Substitutions in an antibody Fv against a DUF4160 protein

The target is a DUF4160 domain-containing protein from Bacteroidota: MPTILKINGYRFFFYSNDHLPKHILVEKSGKAAKFLLDPIELISTKNFSAPELREIRILIQENIKSLTKSWDEYFN

The starting binder is an antibody Fv: VH: QVQLVQSGAEVKKPGASVKVSCKAFGYTFTEYSIHWVRQAPGQGLEWVGWIDPDDGDTRYAQKFQGRVTMTRDTSISTAYMELSRLRSDDTAVYYCARDGPDFDDGFDSWGQGTMVTVSS VL: DIQMTQSPSSVSASVGDRVTIACQASQYILDYLNWYQQRPGKAPQLLIYKASSLASGVPSRFSGSGSGTDFTLTINSLQPEDFATYYCQQLYGYLITFGGGTKLEIK

Backbone model:
């Protein structure tokens, strides 16, 4: 599962197109989360703290155009 | 049941350091982030930073970068904030506060505050 | 940093009055806005989170509204214990910021 983006120790990647709208997975040191890309919304999380999830949301927003383009290239 | 208990008041001279403690009760300490917020006499609330008690990761407000260090000791469920090179305008009540369980819940429990007075 | 501007800075009111307090963000923060109540000499207490949700144990005379940049805290039928300072707080950005506070005083 190739890394799409790595910032502040967070690794962003795509896993599968599970019939969900465009989404991104995020991991750091045994912590995991899944976000929708449009709108940006937390779907699920394991072990991330509230401040970490807020940071991840911001990083997705700042990179939303790049992440969306990468999704389209990967799954289309 | 959830309670944060802070160390007692401190009087310091300019140039010194202070270390305030915040002991957590009634919940699993490593599951919730701790924020530090200060309030100068007659003034509003000012966020200082947060610490993740699980891995010790920290974020500081730009104003405090280089002067503040946040740590924790998970064996005694205690968070610490150390502020160095104190100035008179660091005189304030320093609060610790627990972030809520969900990332949009706000700070749901606060310590009683620690008065730090910086004067000659 | 996202700046939070509260207005008014103070307000005088009587028991039984309806009071509104405004909070404005310098940029779009969706609904990541909280309200805290601070009684004199006490720590702040969470009152409202996510712009409009009441924290546990908060009386229904408190309500919050707004999204984006403009937010309002409303207190219906003021009680003696409501005379305090109220702070808004944003949780949208990297750095957390509070409004300057609104002091609610007895007339």
């Amino acid at each position: 599962m190739p890394t799409i983006l790595k910032i502040n120790g967070y690794r962003f990647f795509f896993y599968s197109n599970d019939h969900l709208p465009k989404h991104i997975l995020v991991e750091k040191s045994g912590k995991a989360a899944k976000f929708l890309l449009d709108p940006i919304e937390l779907i699920s999380t394991k072990n991330f703290s509230a401040p970490e999830l807020r940071e991840i949301r911001i990083l997705i927003q700042e990179n939303i155009k790049s992440l969306t383009k990468s999704w389209d290239e990967y799954f289309n | 049941q959830v309670q944060l208990v802070q160390s007692g008041a401190e009087v310091k001279k300019p140039g010194a350091s202070v270390k305030v403690s915040c002991k957590a009760f009634g919940y699993t300490f490593t599951e919730y982030s701790i924020h530090w917020v200060r309030q100068a006499p007659g003034q509003g609330l000012e966020w200082v930073g947060w610490i993740d008690p699980d891995d010790g990761d920290t974020r500081y407000a730009q104003k405090f970068q280089g002067r503040v260090t946040m740590t924790r000791d998970t064996s005694i469920s205690t968070a610490y904030m150390e502020l160095s090179r104190l100035r008179s305008d660091d005189t304030a009540v320093y609060y610790c506060a627990r972030d809520g369980p969900d990332f949009d819940d706000g700070f749901d429990s606060w310590g009683q505050g620690t008065m730090v007075t910086v004067s000659s | 940093d996202i700046q939070m501007t509260q207005s008014p800075s103070s307000v005088s009111a009587s028991v039984g009055d309806r009071v509104t307090i405004a909070c404005q963000a310098s940029q779009y923060i969706l609904d990541y806005l909280n309200w805290y109540q601070q009684r004199p000499g006490k720590a702040p207490q969470l009152l409202i989170y996510k712009a409009s949700s009441l924290a546990s144990g908060v009386p229904s005379r408190f309500s919050g509204s707004g999204s984006g940049t403009d937010f309002t805290l409303t207190i219906n039928s003021l009680q003696p214990e409501d005379f305090a300072t109220y702070y808004c707080q944003q949780l949208y950005g990297y750095l957390i910021t509070f409004g300057g506070g609104t002091k609610l005083e007895i007339k």

Binder residues carry the label HC (heavy chain) or LC (light chain), and unlabelled residues belong to the target. Numbering is sequential along each chain. The site is largely helical, with nonpolar A50, P51 and I58 lying among charged E52, R54, E55, R57 and E62 and polar Q61. The strand residues K28 and K31 add positive charge. Structures and outcomes alike are computed rather than measured, with each effect judged by how a predicted interface scores.

Variant 1. HC D99E lengthens a CDR-H3 aspartate that rests against P51 and forms a salt bridge with R54. The substitution is computed to be favorable and becomes the baseline, the design on which further variants are built. Glutamate keeps the salt bridge and now lies against A50, while HC F103 loses a backbone hydrogen bond to R54. The extra methylene may let the acid meet the arginine more comfortably.

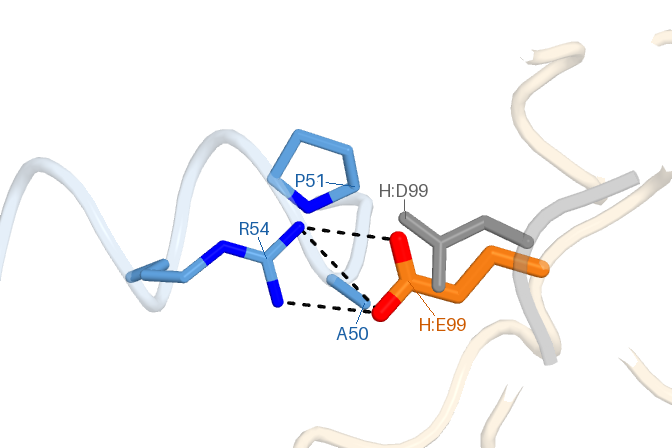
HC D99E is shown with A50, P51 and R54, the old side chain in gray, the new one in orange and the target residues in blue. Here and below, any dashes link polar atoms that lie close in one sampled model; a bond that most other predictions lack is treated as absent in the text.

Variant 2. HC D52L/LC I96L replaces a CDR-H2 aspartate that pairs with K31 but sits near E52, and a CDR-L3 isoleucine that only grazes R54. The modelled interaction gets much stronger, and both substitutions are kept. HC L52 packs against P51 and E52, LC L96 settles against R54, and HC D54 picks up a salt bridge with K31. Relief of repulsion from E52 and closer packing are plausible causes, though this variant cannot separate them.

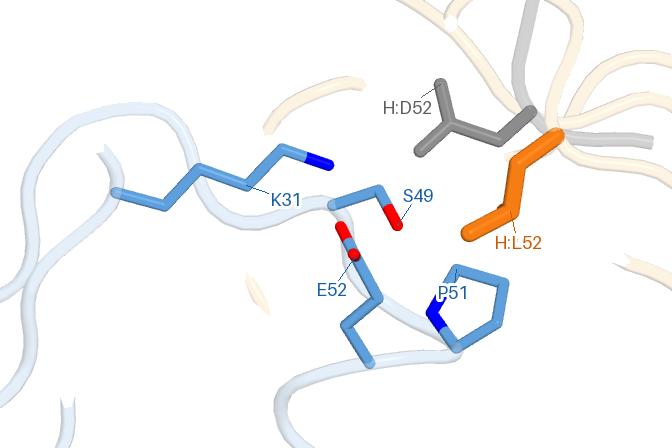
HC D52L is shown with K31, S49, P51 and E52.

Variant 3. HC L52I/D102E/F103H comes together with LC L95T. HC L52 touches P51 and E52; in CDR-H3, HC D102 brushes A50 and HC F103 lies against L42, L53 and R54; LC L95 in CDR-L3 has no lasting contact. The result is superior by the score, so all four enter the baseline. HC I52 keeps the same partners, the other three new residues make no steady contact, and LC L91 loses its backbone hydrogen bond to R57. The contacts do not explain the gain.

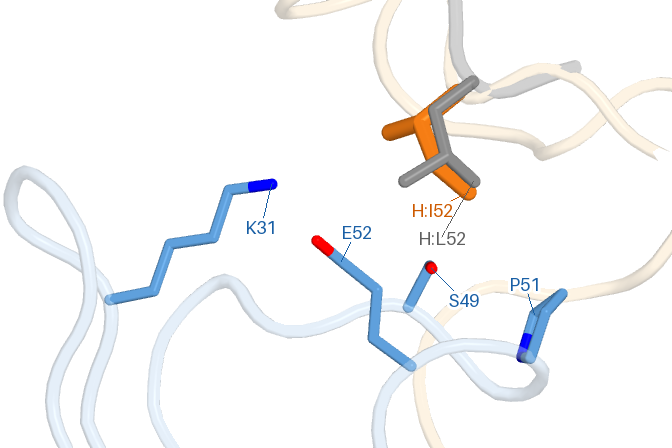
HC L52I appears beside K31, S49, P51 and E52.

Variant 4. LC L91D puts an acid in place of a CDR-L3 leucine that leans on R54. The modelled interaction gets weaker, and the leucine stays. Aspartate forms both a salt bridge and a backbone hydrogen bond with R54. Since HC E99 already pairs with that arginine, a second acid may not repay the cost of shedding water and losing nonpolar packing.

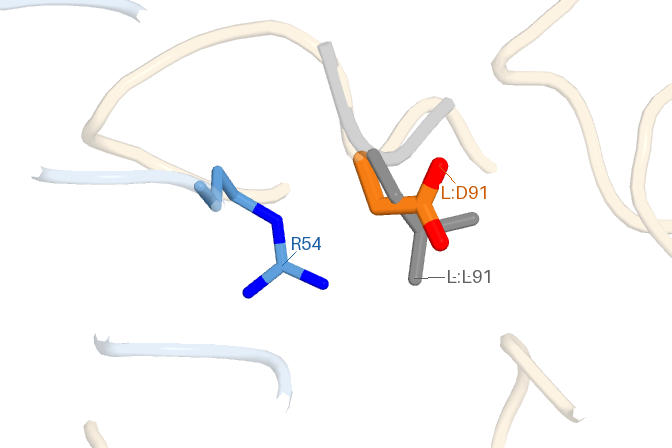
LC L91D is drawn next to R54.

Variant 5. LC Y32P/Y94I changes two tyrosines: LC Y32 in CDR-L1 lies against R57, while LC Y94 in CDR-L3 covers I58 and E62 and hydrogen bonds to the latter. The pair is computed to be unfavorable and is dropped. Proline has no stable hold on the target, and isoleucine retains only I58. Either loss could account for the result.

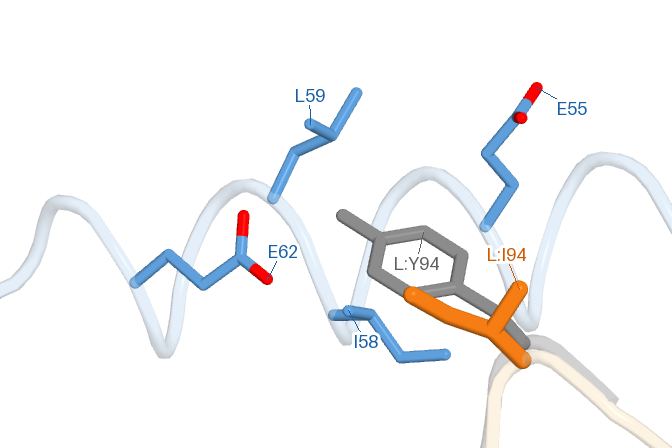
LC Y94I is shown with E55, I58, L59 and E62.

Variant 6. HC D54T/R59K is combined with LC Y32W/G93K. In CDR-H2, HC D54 now only skims K31, and HC R59 pairs with E55 while lying near K28; LC Y32 meets R57, and LC G93 in CDR-L3 grazes I58. By the score, this variant is far inferior to the baseline. HC T54 hydrogen bonds to K31, HC K59 keeps the salt bridge, LC W32 spans R54 and R57, and LC K93 remains marginal. LC Y94, however, shifts from E62 to E55. That displacement may matter, but no single substitution can be blamed.

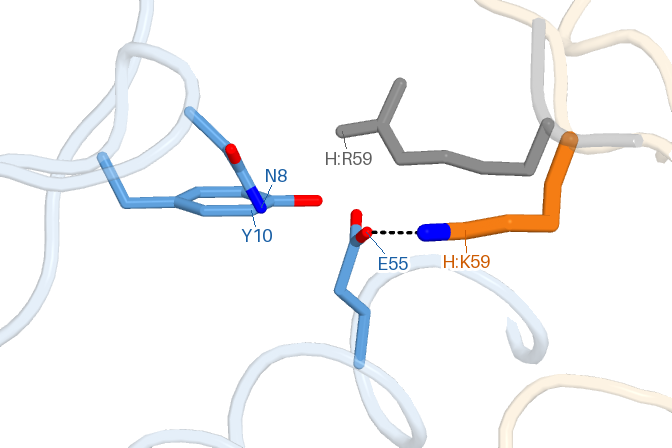
HC R59K appears with N8, Y10 and E55.

Variant 7. HC R59Y/LC Y92D replaces the arginine paired with E55 and a CDR-L3 tyrosine that packs against R57, makes a backbone hydrogen bond to it and also hydrogen bonds to Q61. The change is computed to be strongly unfavorable and is discarded. The predicted complex is too uncertain for new contacts to be read. Disturbing contacts on both chains at once is a possible cause.

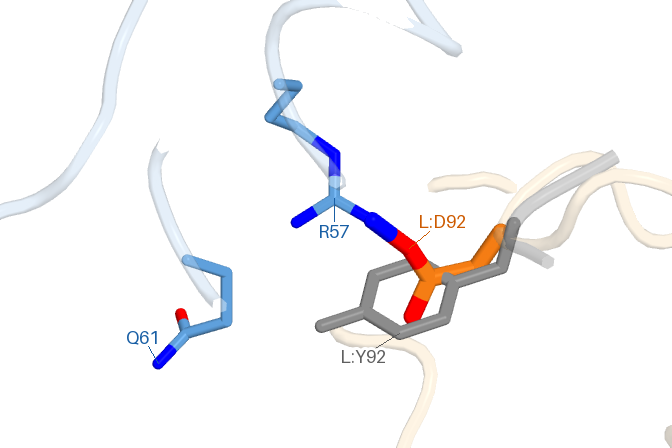
LC Y92D is drawn with R57 and Q61.

Variant 8. HC E102D restores the starting residue at a CDR-H3 position where glutamate has no consistent partner. The modelled interaction is essentially unchanged, and the baseline keeps glutamate. Aspartate lightly touches A50, and HC H103 gains contact with L42. The length of this peripheral acid seems to matter little.

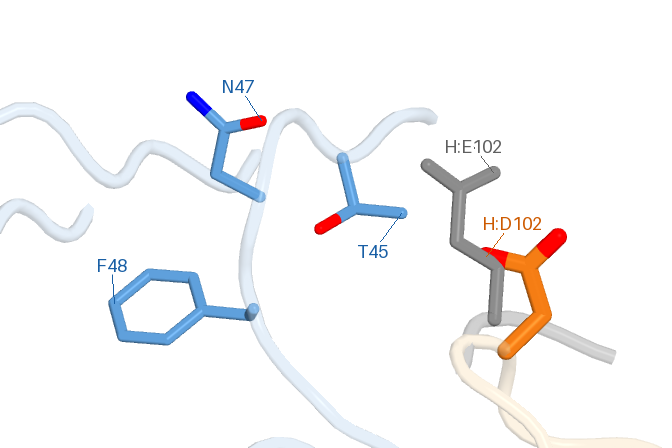
HC E102D is shown with T45, N47 and F48.

Variant 9. LC L91P/Y94N alters the leucine against R54 and the tyrosine against I58 and E62. The modelled interaction gets much weaker, so neither substitution is kept. Proline makes a backbone hydrogen bond to R54 in place of the packing, and asparagine reaches only I58. HC W50 gains contact with E55, while HC D57 loses its salt bridge with K28 and sits near the like-charged E55. Reshaping CDR-L3 may therefore shift how the whole Fv sits.

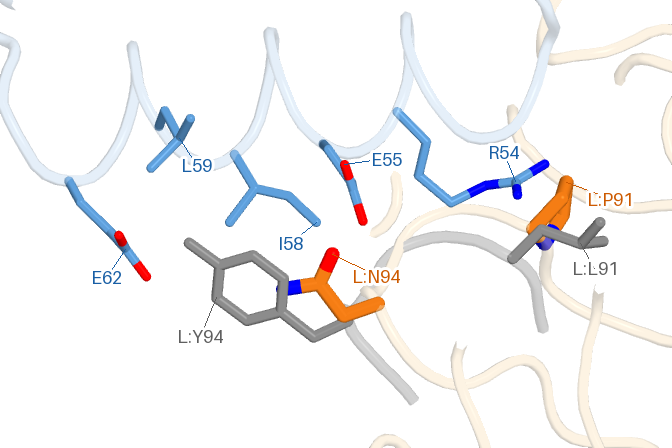
LC L91P/Y94N is shown among R54, E55, I58, L59 and E62.

Variant 10. HC I52D returns the original aspartate to the position that packs against P51 and E52. This is inferior by the score, and isoleucine remains. The salt bridge with K31 comes back, along with the close approach to E52. As a lone substitution, it suggests that nonpolar packing is worth more here than an ion pair made beside a like charge.

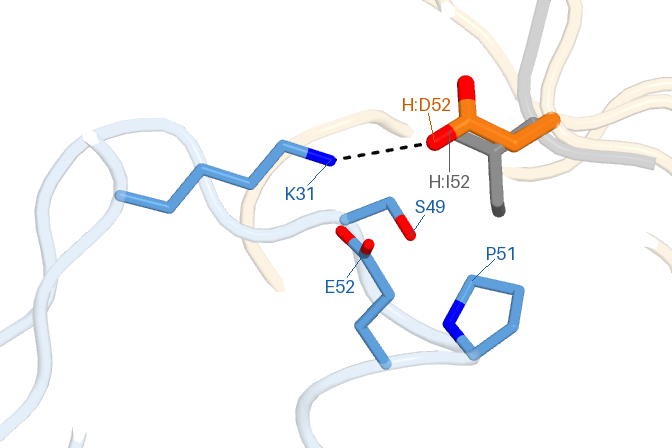
HC I52D is drawn with K31, S49, P51 and E52.

Variant 11. HC H35Y/D57W enlarges a CDR-H1 histidine that just reaches P51 and R54, and the CDR-H2 aspartate paired with K28. The combination is computed to be highly unfavorable and is set aside. Tyrosine contacts P51 and hydrogen bonds to R54, while tryptophan lies against K28. The lost salt bridge or crowding by the larger rings may outweigh these additions.

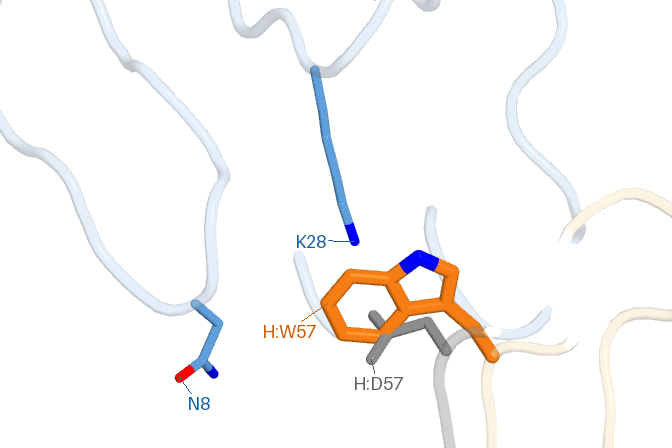
HC D57W appears beside N8 and K28.

Variant 12. HC W50P replaces a CDR-H2 tryptophan that rests on P51. The modelled interaction weakens, leaving the baseline as it is. Proline still touches P51, and HC H103 gains contacts with L42, L53 and R54, but HC D57 parts from K28 and LC Y94 from E62. Such scattered changes suggest that the tryptophan helps position the surrounding loops.

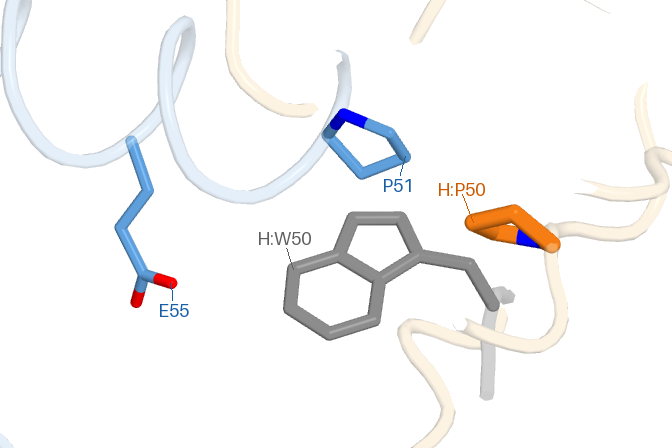
HC W50P is shown with P51 and E55.

Variant 13. HC I52D/H103Y changes the isoleucine on P51 and E52 together with a CDR-H3 histidine that lacks a regular partner. The variant is inferior by the score and is not carried forward. Aspartate again pairs with K31 close to E52, and tyrosine packs against L42 and L53 and hydrogen bonds to R57. The outcome resembles variant 10, so the tyrosine's contacts apparently do not make up for the aspartate.

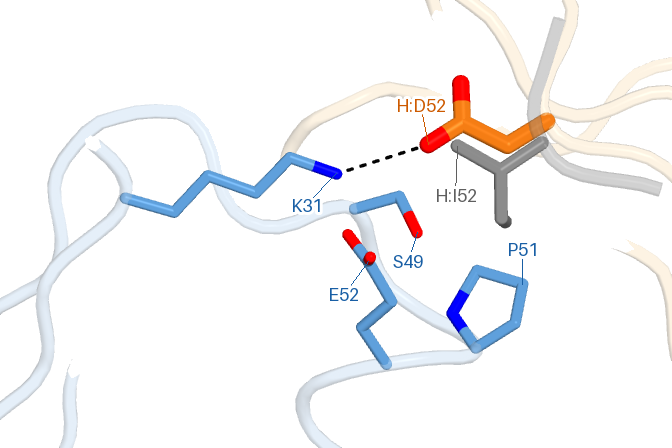
HC I52D appears with K31, S49, P51 and E52.

Variant 14. LC Y92Q exchanges the tyrosine that engages R57 and Q61 for a flexible amide. It is computed to be unfavorable, and tyrosine is retained. Glutamine hydrogen bonds to R57, as does LC Y32 now, and LC Y94 adds contact with E55. The ring's packing on R57 and its bond to Q61 are gone, however, and they probably count for more.

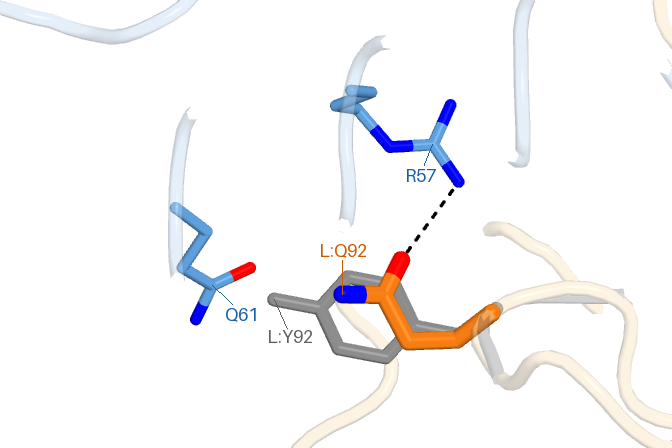
LC Y92Q is drawn beside R57 and Q61.

Variant 15. HC D55K/E102D reverses the charge of a CDR-H2 aspartate that pairs with K31 near E52, and shortens the unengaged CDR-H3 glutamate. The modelled interaction gets weaker, and the baseline stands. Lysine finds no steady partner, and HC D102 only brushes A50 and L53. Elsewhere, LC L91 regains its backbone hydrogen bond to R57 and LC Y94 touches E55. Because HC E102D alone is neutral, the likely cause is replacing a partner of K31 with a like charge.

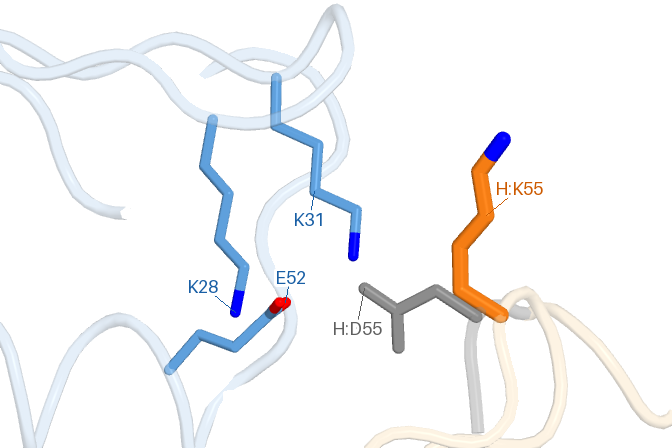
HC D55K is shown with K28, K31 and E52.

Variant 16. HC D55Q/LC Y94V neutralizes the same partner of K31 and replaces the tyrosine on I58 and E62. The score marks this variant as inferior, and it is dropped. Glutamine hydrogen bonds to S29 instead of pairing with K31, and valine touches I58 alone. Both losses echo earlier variants, and either may contribute.

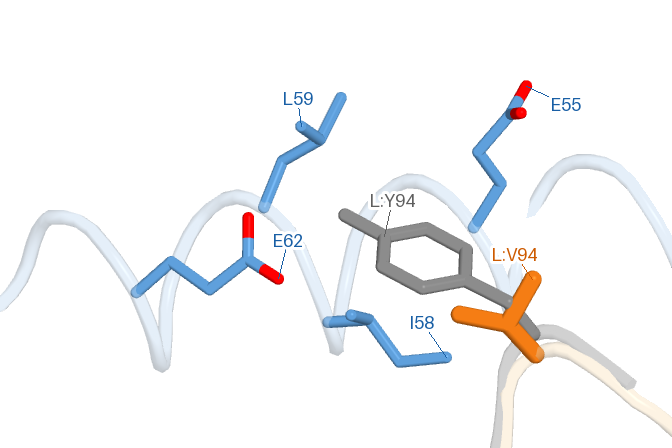
LC Y94V appears with E55, I58, L59 and E62.

The best design overall is variant 3, which carries HC D52I/D99E/D102E/F103H and LC L95T/I96L. It is far superior to the start by the score, and its interface is predicted with confidence.

Its sequence is: VH: QVQLVQSGAEVKKPGASVKVSCKAFGYTFTEYSIHWVRQAPGQGLEWVGWIIPDDGDTRYAQKFQGRVTMTRDTSISTAYMELSRLRSDDTAVYYCAREGPEHDDGFDSWGQGTMVTVSS VL: DIQMTQSPSSVSASVGDRVTIACQASQYILDYLNWYQQRPGKAPQLLIYKASSLASGVPSRFSGSGSGTDFTLTINSLQPEDFATYYCQQLYGYTLTFGGGTKLEIK

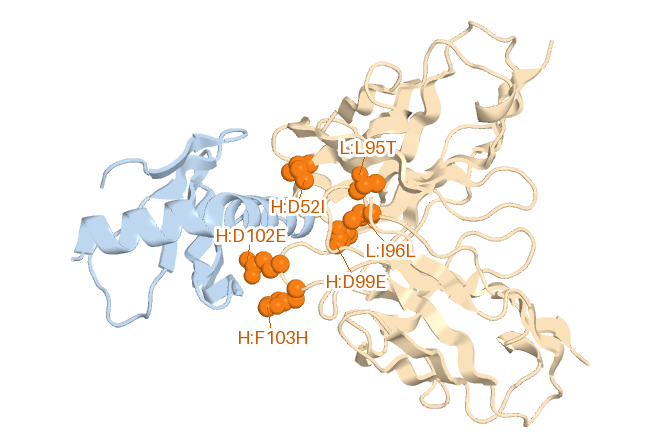
The whole final complex is shown with the target in pale blue, the binder in pale orange and the side chains that differ from the start as orange spheres.

The predictions favor a binder that meets P51 with uncharged packing and places complementary charges around it. HC S33, W50 and I52 form that center, where tryptophan is preferred to proline at HC 50 and a branched nonpolar side chain to aspartate at HC 52. Glutamate suits HC 99, opposite R54, and the backbone of HC P101 hydrogen bonds to that of A50. Acids at HC 55 and HC 57 pair with K31 and K28, and HC R59 pairs with E55, although the evidence for these comes from combined substitutions.

On the light chain, the predictions favor leucine at LC 91 against R54 and tyrosine at LC 92 against R57 and Q61. Tyrosines at LC 32 and LC 94 and leucine at LC 96 also appear useful, though none is tested alone; every variant that loses the contact between LC Y94 and E62 fares worse. HC 102 accepts either acid. The changes to avoid are an aspartate at HC 52 or LC 91, a positive charge at HC 55, and prolines or smaller side chains in place of the rings at HC 50 and LC 32, 92 and 94. A new salt bridge or hydrogen bond that displaces good packing at these positions is not expected to strengthen binding.